# Reshaping a nanobody against a bacterial GCN5-related N-acetyltransferase

The target is a bacterial GCN5-related N-acetyltransferase: MGYVIRAALESDAQGINEVSQYLGYSALSLSESLLKLQALLNSSNDWVYVAQLNDHVVGWLHLFYAHRLASESFYEIGGLVVSEDVRGQGIGRALVQYALDAHKGKFRVRCNELRTDSHQFYEAIGFSSSKSQRVFQIRL

The starting nanobody, numbered sequentially along its chain: EVQLVESGGGLVQAGGSLRLSCAASGSISSIVNQGWYRQAPGKQRVVVASIYGSGSTYYSNSVKGRFTISRDNAKNTVYLQMNSLKPEDTAVYYCWLFLRGAKEYWGQGTQVTVSS

Backbone model:
């Protein structure tokens, strides 16, 4: 196998940041990226997995556990990024499968309703579509 | 609860070989991944080789073709056969185990020193 899936280390912050910037996510300084990663690694409800190919981080997955007061608690894939340079090698599937192998419970992922390629990706792994939701936001 | 005990490190001349062992004890649930990391002086800890619960293996580019990871499930032990050693392989080698339940364990490390 030319790549490995593993838990992120703090030293992965630069590689994670670089992959995220190439895919159009907000640019962060290395220090801001490190602080965000440290917060997740120190959380008992968050996990970050990385894909490493040719000694470089080429993708990541963020998983979090959502405690629910009245309904079944679940794990949610909060982010999945794979460098376009390595698309077609099954790395996105490998990241998701690693999370499914490492955790036991109910899993959820949210996708933009218009992104049919993302829907097909998750359905091929074994997820079933359940509902659509409108997102409301406020900044205070 | 899991404990990892490494052995097999030491001093060796360039071109030589070493075999590292990592014995796991305690309640070993389903293995997701396991293997070896290393940390050279002043450097970051990096993955060297891993073997998944499925048996699939990974090797970093710097060790591919020279190192072989293997597992003996009956002994709960993972091995790293290190051949054609180079001074650049000098590091503390850490055994690593990742179990279902997202439980991660590290060995205390074993020093490998390769003299030129």
């Amino acid at each position: 196998m030319g790549y490995v899936i593993r838990a992120a280390l703090e030293s992965d912050a630069q590689g994670i940041n670089e992959v995220s910037q190439y895919l159009g996510y907000s640019a962060l300084s290395l220090s801001e990226s490190l602080l965000k990663l440290q917060a997740l690694l120190n959380s008992s409800n968050d996990w970050v997995y990385v894909a490493q190919l040719n000694d470089h981080v080429v993708g990541w997955l963020h998983l979090f556990y959502a405690h629910r007061l009245a309904s079944e608690s679940f794990y949610e894939i909060g982010g999945l990024v794979v460098s376009e340079d390595v698309r077609g090698q099954g790395i996105g599937r490998a990241l998701v499968q690693y999370a499914l192998d490492a955790h036991k419970g109910k899993f959820r992922v949210r996708c933009n309703e218009l992104r049919t390629d993302s829907h097909q990706f998750y359905e091929a792994i074994g997820f079933s579509s359940s509902k659509s939701q409108r997102v409301f936001q406020i900044r205070l | 609860e899991v404990q990892l005990v490494e052995s097999g490190g030491g001093l060796v001349q360039a071109g030589g070989s070493l075999r590292l062992s990592c014995a796991a004890s305690g309640s070993i649930s389903s293995i997701v991944n396991q293997g070896w990391y290393r940390q050279a002086p002043g450097k970051q800890r990096v993955v060297v080789a891993s073997i998944y619960g499925s048996g699939s293996t990974y090797y970093s580019n710097s060790v591919k073709g020279r190192f072989t990871i293997s597992r003996d499930n009956a002994k709960n032990t993972v091995y790293l056969q290190m051949n054609s050693l180079k001074p650049e392989d000098t590091a503390v080698y850490y055994c690593w185990l990742f179990l279902r339940g997202a439980k991660e364990y590290w060995g205390q490390g074993t020093q490998v020193t390769v003299s030129s």

All structures and binding outcomes here are computed predictions, not measurements.

## 1. Y52I/W96L

Y52I/W96L appears highly detrimental to predicted binding. In the starting binder, Y52 in CDR2 rests against target M1 and Y98 and hydrogen-bonds to the backbone of target I5, while W96 in CDR3 lies against target R6. Both aromatic rings give way to smaller aliphatic groups. The variant cannot be placed reliably on the target, so there are no new contacts to explain the loss. The starting design is kept.

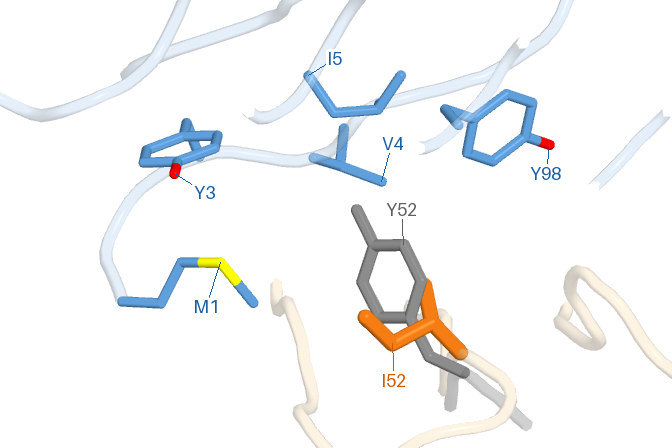
Y52I near target M1, I5 and Y98, with the old side chain in gray, the new one in orange and target residues in blue. Only one of the repeated predictions is pictured each time, with dashes for its possible hydrogen bonds; the text follows the consensus of the predictions, so the two can differ.

## 2. Y58N/F98Y

Y58N/F98Y is predicted to bind far more loosely than the starting design. In CDR2, binder N58 keeps target Y3 and V4 and bonds to the Y3 backbone, but loses G2. In CDR3, the new tyrosine hydrogen-bonds to target Y49 and trades contact with target A102 for A7. Binder Y52 and T57 also let go of target M1. The added hydrogen bonds apparently do not repay these losses, and neither replacement is kept.

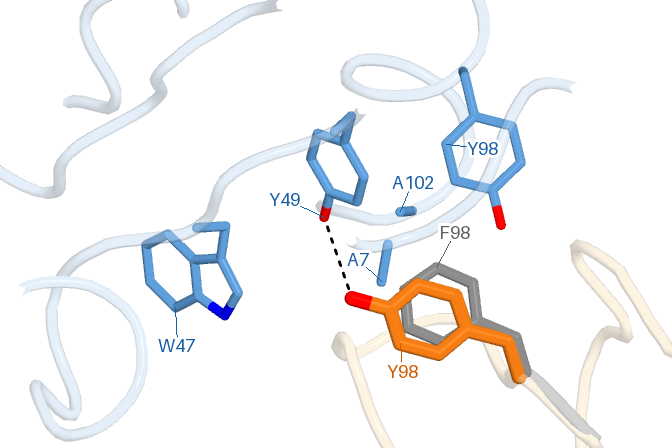
F98Y among target A7, W47, Y49, Y98 and A102.

## 3. N33Q/Y52Q

N33Q/Y52Q yields a binder expected to grip the target more firmly than the starting design. In CDR1, binder Q33 preserves the bond to the target I5 backbone and the packing against target Y98, and adds a hydrogen bond to that tyrosine. Binder Q52 has no stable partner, and contacts from binder V32, Y37 and T57 to target D101, R6 and M1, respectively, disappear. The longer reach of Q33 may outweigh these losses, although the two replacements cannot be separated. Both are carried forward.

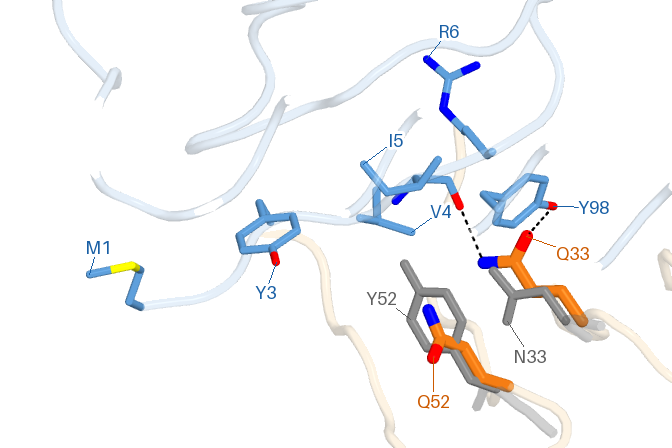
N33Q/Y52Q beside target M1, I5, R6 and Y98.

## 4. L99T/G101R

Modelled binding after L99T/G101R is much weaker than in the best design so far. Binder position 99 in CDR3 only grazes target A102 with either side chain. Nearby, binder G101 makes a main-chain hydrogen bond with target A102, which arginine loses. Binder R100 gains contact with target D101, but binder Q33 stops packing against target Y98. Glycine may permit a loop shape that larger residues strain. The pair is dropped.

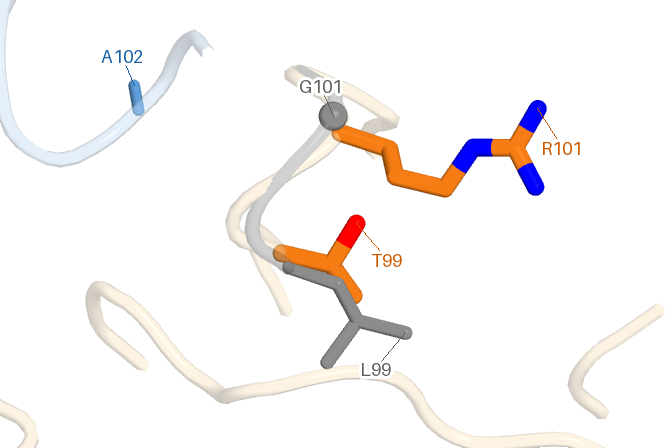
L99T/G101R next to target A102.

## 5. V32A/F98M

V32A/F98M looks very damaging to computed binding and is set aside. Binder V32 in CDR1 and F98 both press against target Y98 and A102, and F98 also reaches target Y49. Shortening one side chain and making the other flexible plausibly leaves this shared patch poorly filled, but the variant has no dependable bound structure to confirm it.

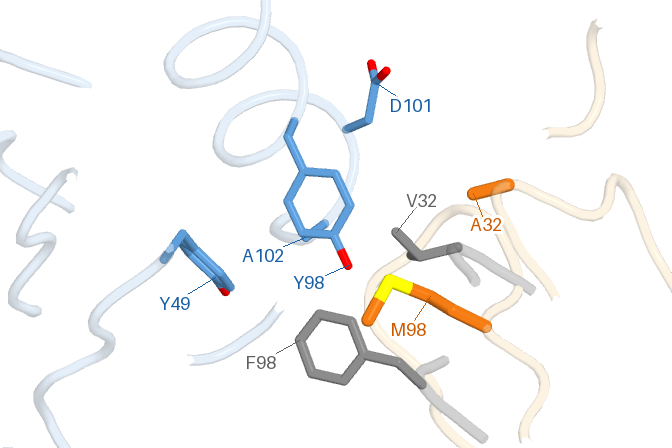
V32A/F98M with target Y49, Y98, D101 and A102.

## 6. Y58S/R100Q

The prediction for Y58S/R100Q is a looser complex than the best design so far. There, binder Y58 covers target G2, Y3 and V4 and hydrogen-bonds to target Q52; serine retains only V4. In CDR3, binder R100 lies against target K104, whereas glutamine bonds to the target D101 backbone. Binder N61 gains contacts with target N54 and D55, but the lost packing may matter more. Neither replacement stays.

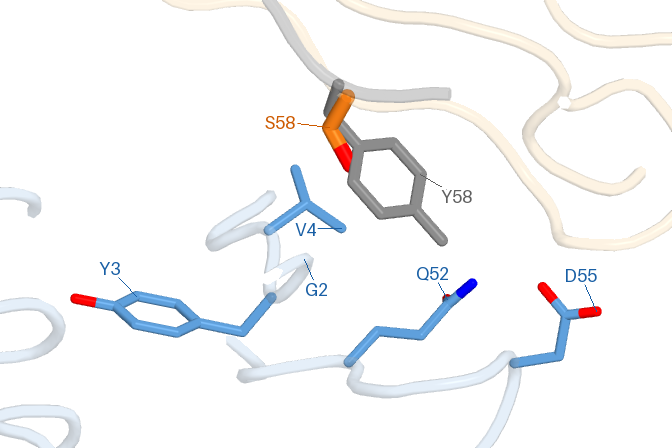
Y58S near target G2, Y3, V4, Q52 and D55.

## 7. Q33V/F98I

Q33V/F98I gives a binder predicted to hold the target far less firmly than the best design so far. Valine cannot make the side-chain hydrogen bonds that binder Q33 offers target I5 and Y98. Isoleucine lacks the flat ring that binder F98 sets against target Y49, Y98 and A102. Either could hurt, though no trustworthy binding position emerges. The variant is discarded.

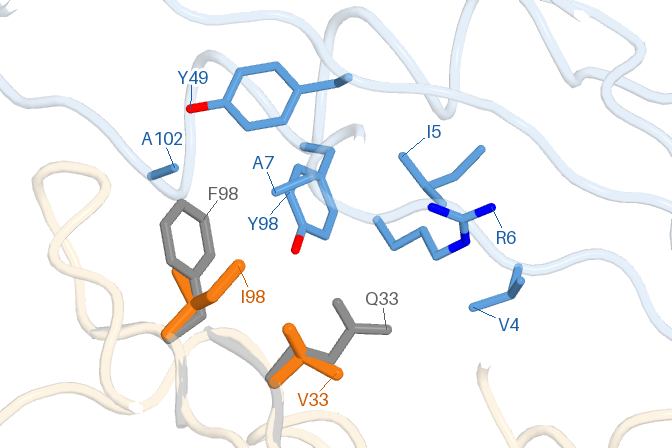
Q33V/F98I laid onto the earlier design's pose, with target I5, Y49, Y98 and A102.

## 8. W96F/F98T

Predicted binding after W96F/F98T is weaker, so the best design so far stands. Binder W96 only brushes target A7 and Y98, and phenylalanine makes no lasting contact. Threonine reduces the broad packing of binder F98 to a light touch on target Y98. Binder Q33 loses its packing on that tyrosine, and binder A102 releases target W47 and A102. New contacts from binder R100 to target A102 and H103, and from binder K103 to target S43, suggest that CDR3 shifts into a less useful position.

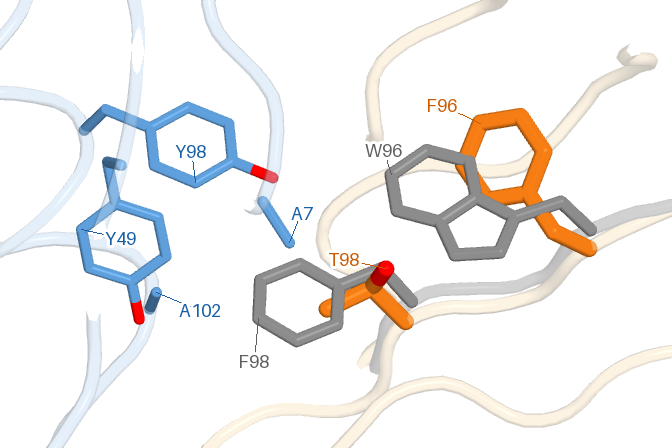
W96F/F98T facing target A7, Y49, Y98 and A102.

## 9. F98Y/G101S

F98Y/G101S appears to harm modelled binding severely and is not retained. Both changes are small: a hydroxyl on the binder ring that meets target Y49, Y98 and A102, and a short side chain where binder G101 bonds to the target A102 backbone. This stretch of CDR3 may tolerate little extra bulk or polarity, but the variant's placement is too uncertain to tell.

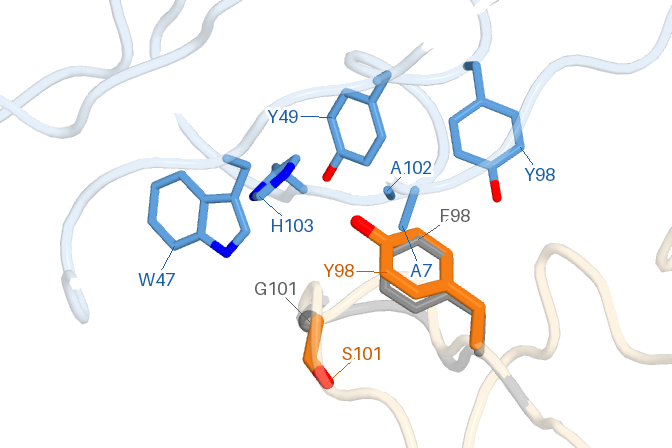
F98Y/G101S superimposed on the earlier design's pose, near target Y49, Y98, A102 and H103.

## 10. Y58W/A102G

Y58W/A102G is expected to bind more tightly than the best design so far. In CDR3, binder G102 keeps the main-chain bond with target A102 and exchanges alanine's packing on target W47 for a backbone hydrogen bond to it. Removing the methyl group may let the loop settle more favorably. Binder W58 contacts only target V4, giving up target G2, Y3 and Q52, so its contacts show no obvious benefit. Neither replacement can be credited alone, and both are carried forward alongside N33Q/Y52Q.

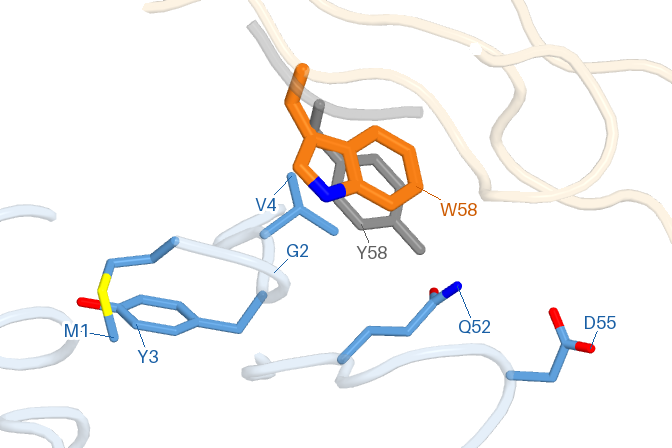
Y58W beside target G2, Y3, V4 and Q52.

## 11. Q33N/W58Y

Q33N/W58Y, which restores two starting residues, yields a much poorer predicted grip than the best design so far. Binder N33 still hydrogen-bonds to target Y98 but no longer packs against it or bonds to target I5. Binder Y58 regains target Y3, and binder R100 adds a bond to the target H103 backbone. Glutamine may bridge target I5 and Y98 better than the shorter asparagine, though losing tryptophan could also contribute. Binder Q33 and W58 stay.

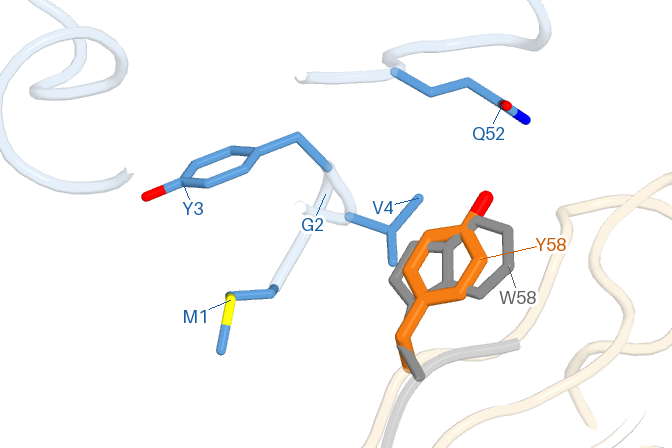
W58Y with target G2, Y3, V4 and Q52.

## 12. R100K/G101Y

Computed binding after R100K/G101Y is far weaker, and the pair is rejected. The contacts do not explain this. Binder K100 bonds to the target D101 backbone, as R100 does in the best design so far, and binder Y101 keeps the main-chain bond with target A102 while adding contact with target K104. Replacing glycine may carry a conformational cost even when its hydrogen bond survives.

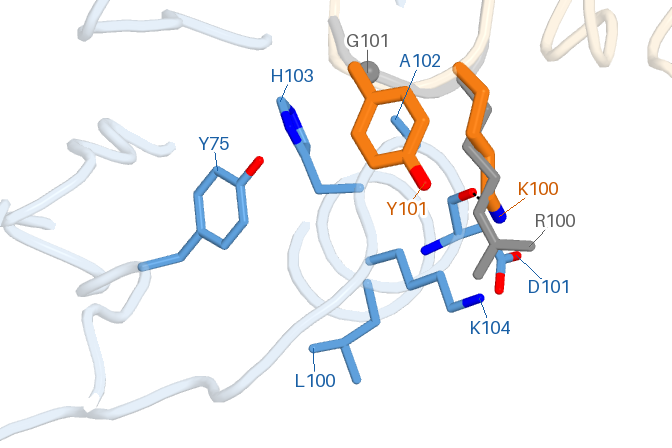
R100K/G101Y alongside target D101, A102, H103 and K104.

## 13. F98Q/G101N

F98Q/G101N looks strongly unfavorable for predicted binding, leaving the best design so far unchanged. Glutamine puts a polar amide where binder F98 meets target Y49, Y98 and A102, and burying an amide without hydrogen-bond partners is costly. Asparagine adds bulk where binder G101 meets the target A102 backbone. These remain inferences, since the variant has no well-defined complex.

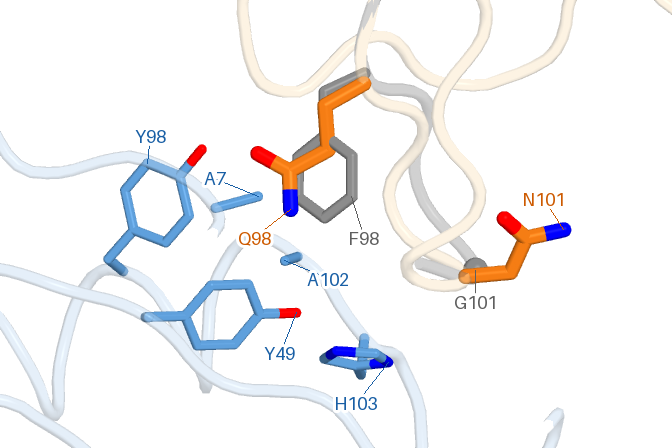
F98Q/G101N overlaid on the earlier design's pose, with target Y49, Y98, A102 and H103.

## 14. F98I/G101S

F98I/G101S is modelled as far looser than the best design so far and goes no further. Its position on the target is unresolved. Isoleucine keeps binder position 98 hydrophobic, but its branched shape may fit target Y49 and Y98 less well than a ring. Serine could equally be responsible, by restricting the binder backbone beside target A102.

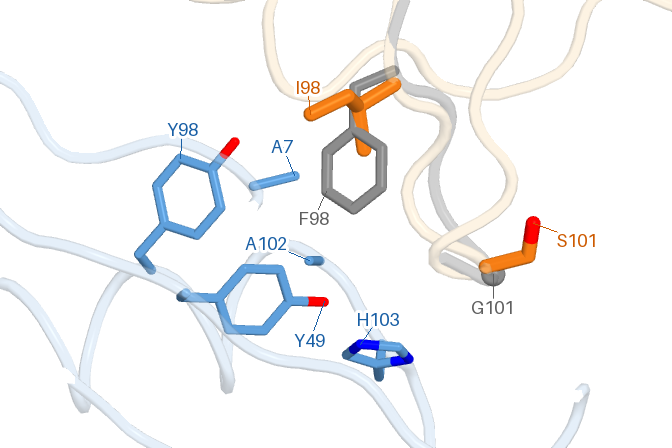
F98I/G101S placed on the earlier design's pose, among target A7, Y49, Y98 and A102.

## 15. S50G/G101L

S50G/G101L produces a binder expected to hold on much less firmly than the best design so far. Binder S50 in CDR2 only skims target V4, so glycine removes little direct contact, although it could loosen the local fold. Leucine adds a bulky group where binder G101 bonds to target A102. With no credible bound arrangement, the cause stays open. Both replacements are dropped.

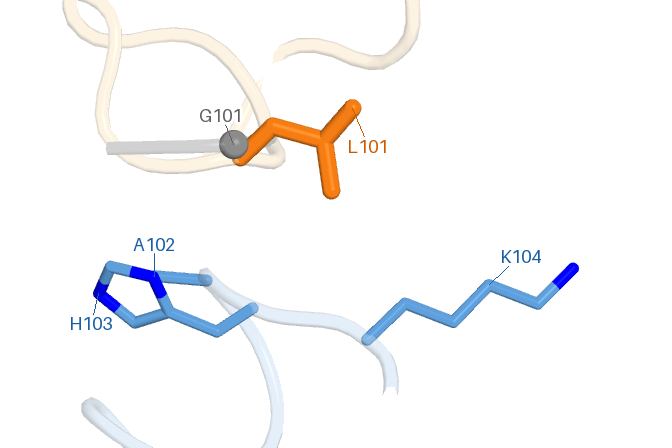
G101L near target A102, H103 and K104.

## 16. W58Y/R100P

Binding after W58Y/R100P is predicted to be much weaker, so neither change is adopted. Binder Y58 touches target Y3 as well as V4. Proline loses the bond from binder R100 to the target D101 backbone and only grazes target A102. Binder N61 also loses its bond to target N54, and binder F98 its contact with target A102. Proline's rigid ring may distort CDR3, though the change at position 58 could share the blame.

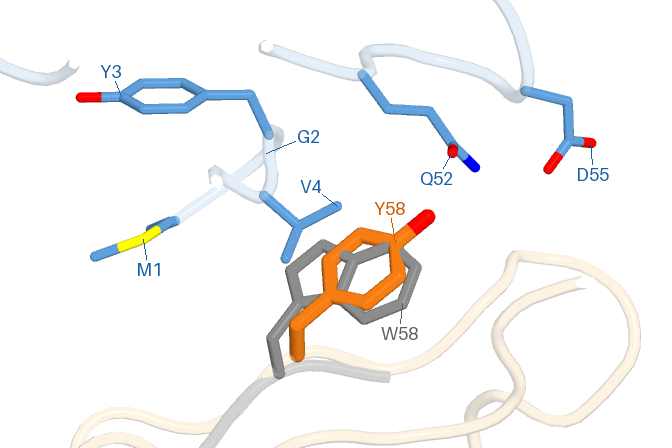
W58Y near target Y3, V4, Q52 and D55.

## 17. F98W/G101L

F98W/G101L appears highly detrimental to computed binding and is not kept. Tryptophan keeps binder position 98 aromatic but may be too large for the space among target Y49, Y98 and A102. Leucine may also hinder the binder loop's approach to target A102. The complex is too uncertain to distinguish these explanations.

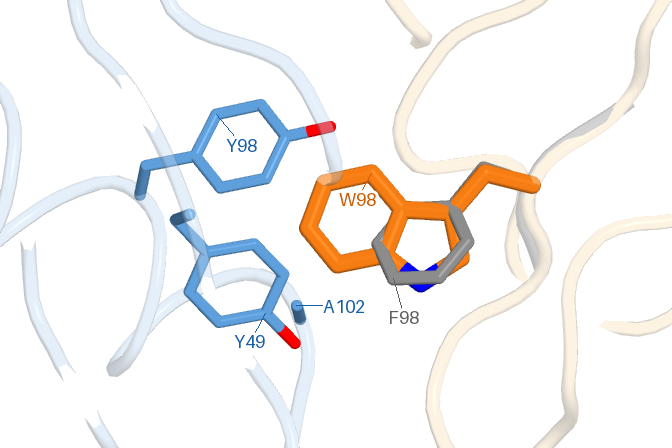
F98W laid onto the earlier design's pose, against target Y49, Y98 and A102.

## 18. S50D/G101S

S50D/G101S is predicted to be far looser than the best design so far and is discarded. Aspartate introduces a charge where binder S50 lightly touches the nonpolar target V4. Serine removes glycine's flexibility at the main-chain bond with target A102. Both are plausible penalties, but no reliable pose is available to check them.

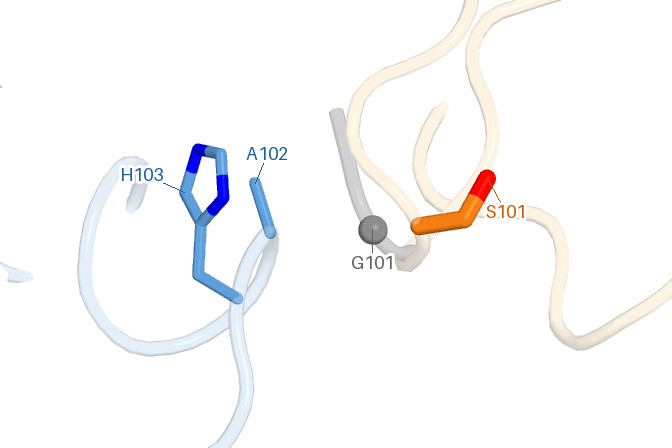
G101S superimposed on the earlier design's pose, beside target A102 and H103.

## What the predictions favor

The best design overall carries N33Q/Y52Q/Y58W/A102G, from variants 3 and 10. It is predicted to bind far better than the starting nanobody, and its interface is modelled with confidence.

Its sequence: EVQLVESGGGLVQAGGSLRLSCAASGSISSIVQQGWYRQAPGKQRVVVASIQGSGSTWYSNSVKGRFTISRDNAKNTVYLQMNSLKPEDTAVYYCWLFLRGGKEYWGQGTQVTVSS

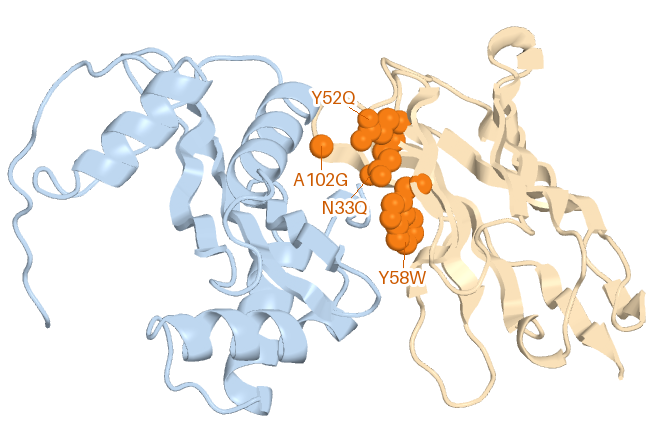
The whole final complex, with the target in pale blue, the binder in pale orange and the side chains that differ from the start as orange spheres.

The predictions favor a binder that covers target Y49, Y98 and A102 with phenylalanine at position 98, supported by valine at 32. Glutamine at binder position 33 links target Y98 to the target I5 backbone. In CDR3, glycines at 101 and 102 bond through their main chain to target A102, the latter also to target W47, while arginine at 100 reaches the target D101 backbone.

Around this core, the favored design sets tryptophan at 58 against target V4 and needs no steady contact from its position 52. The binder framework contributes too: Y37 and W106 meet target L9, Q44 meets target S11, V47 meets target R6, and N61 hydrogen-bonds to target N54.

The predictions most consistently disfavor replacing binder F98 or G101. Every variant that does so fares worse, whether the new residue is polar, aliphatic or aromatic. Shorter side chains at binder position 33, small polar ones at 58 and replacements of R100 also look unfavorable. Because all replacements come in pairs, these preferences are inferred from recurring patterns, and none is established in isolation.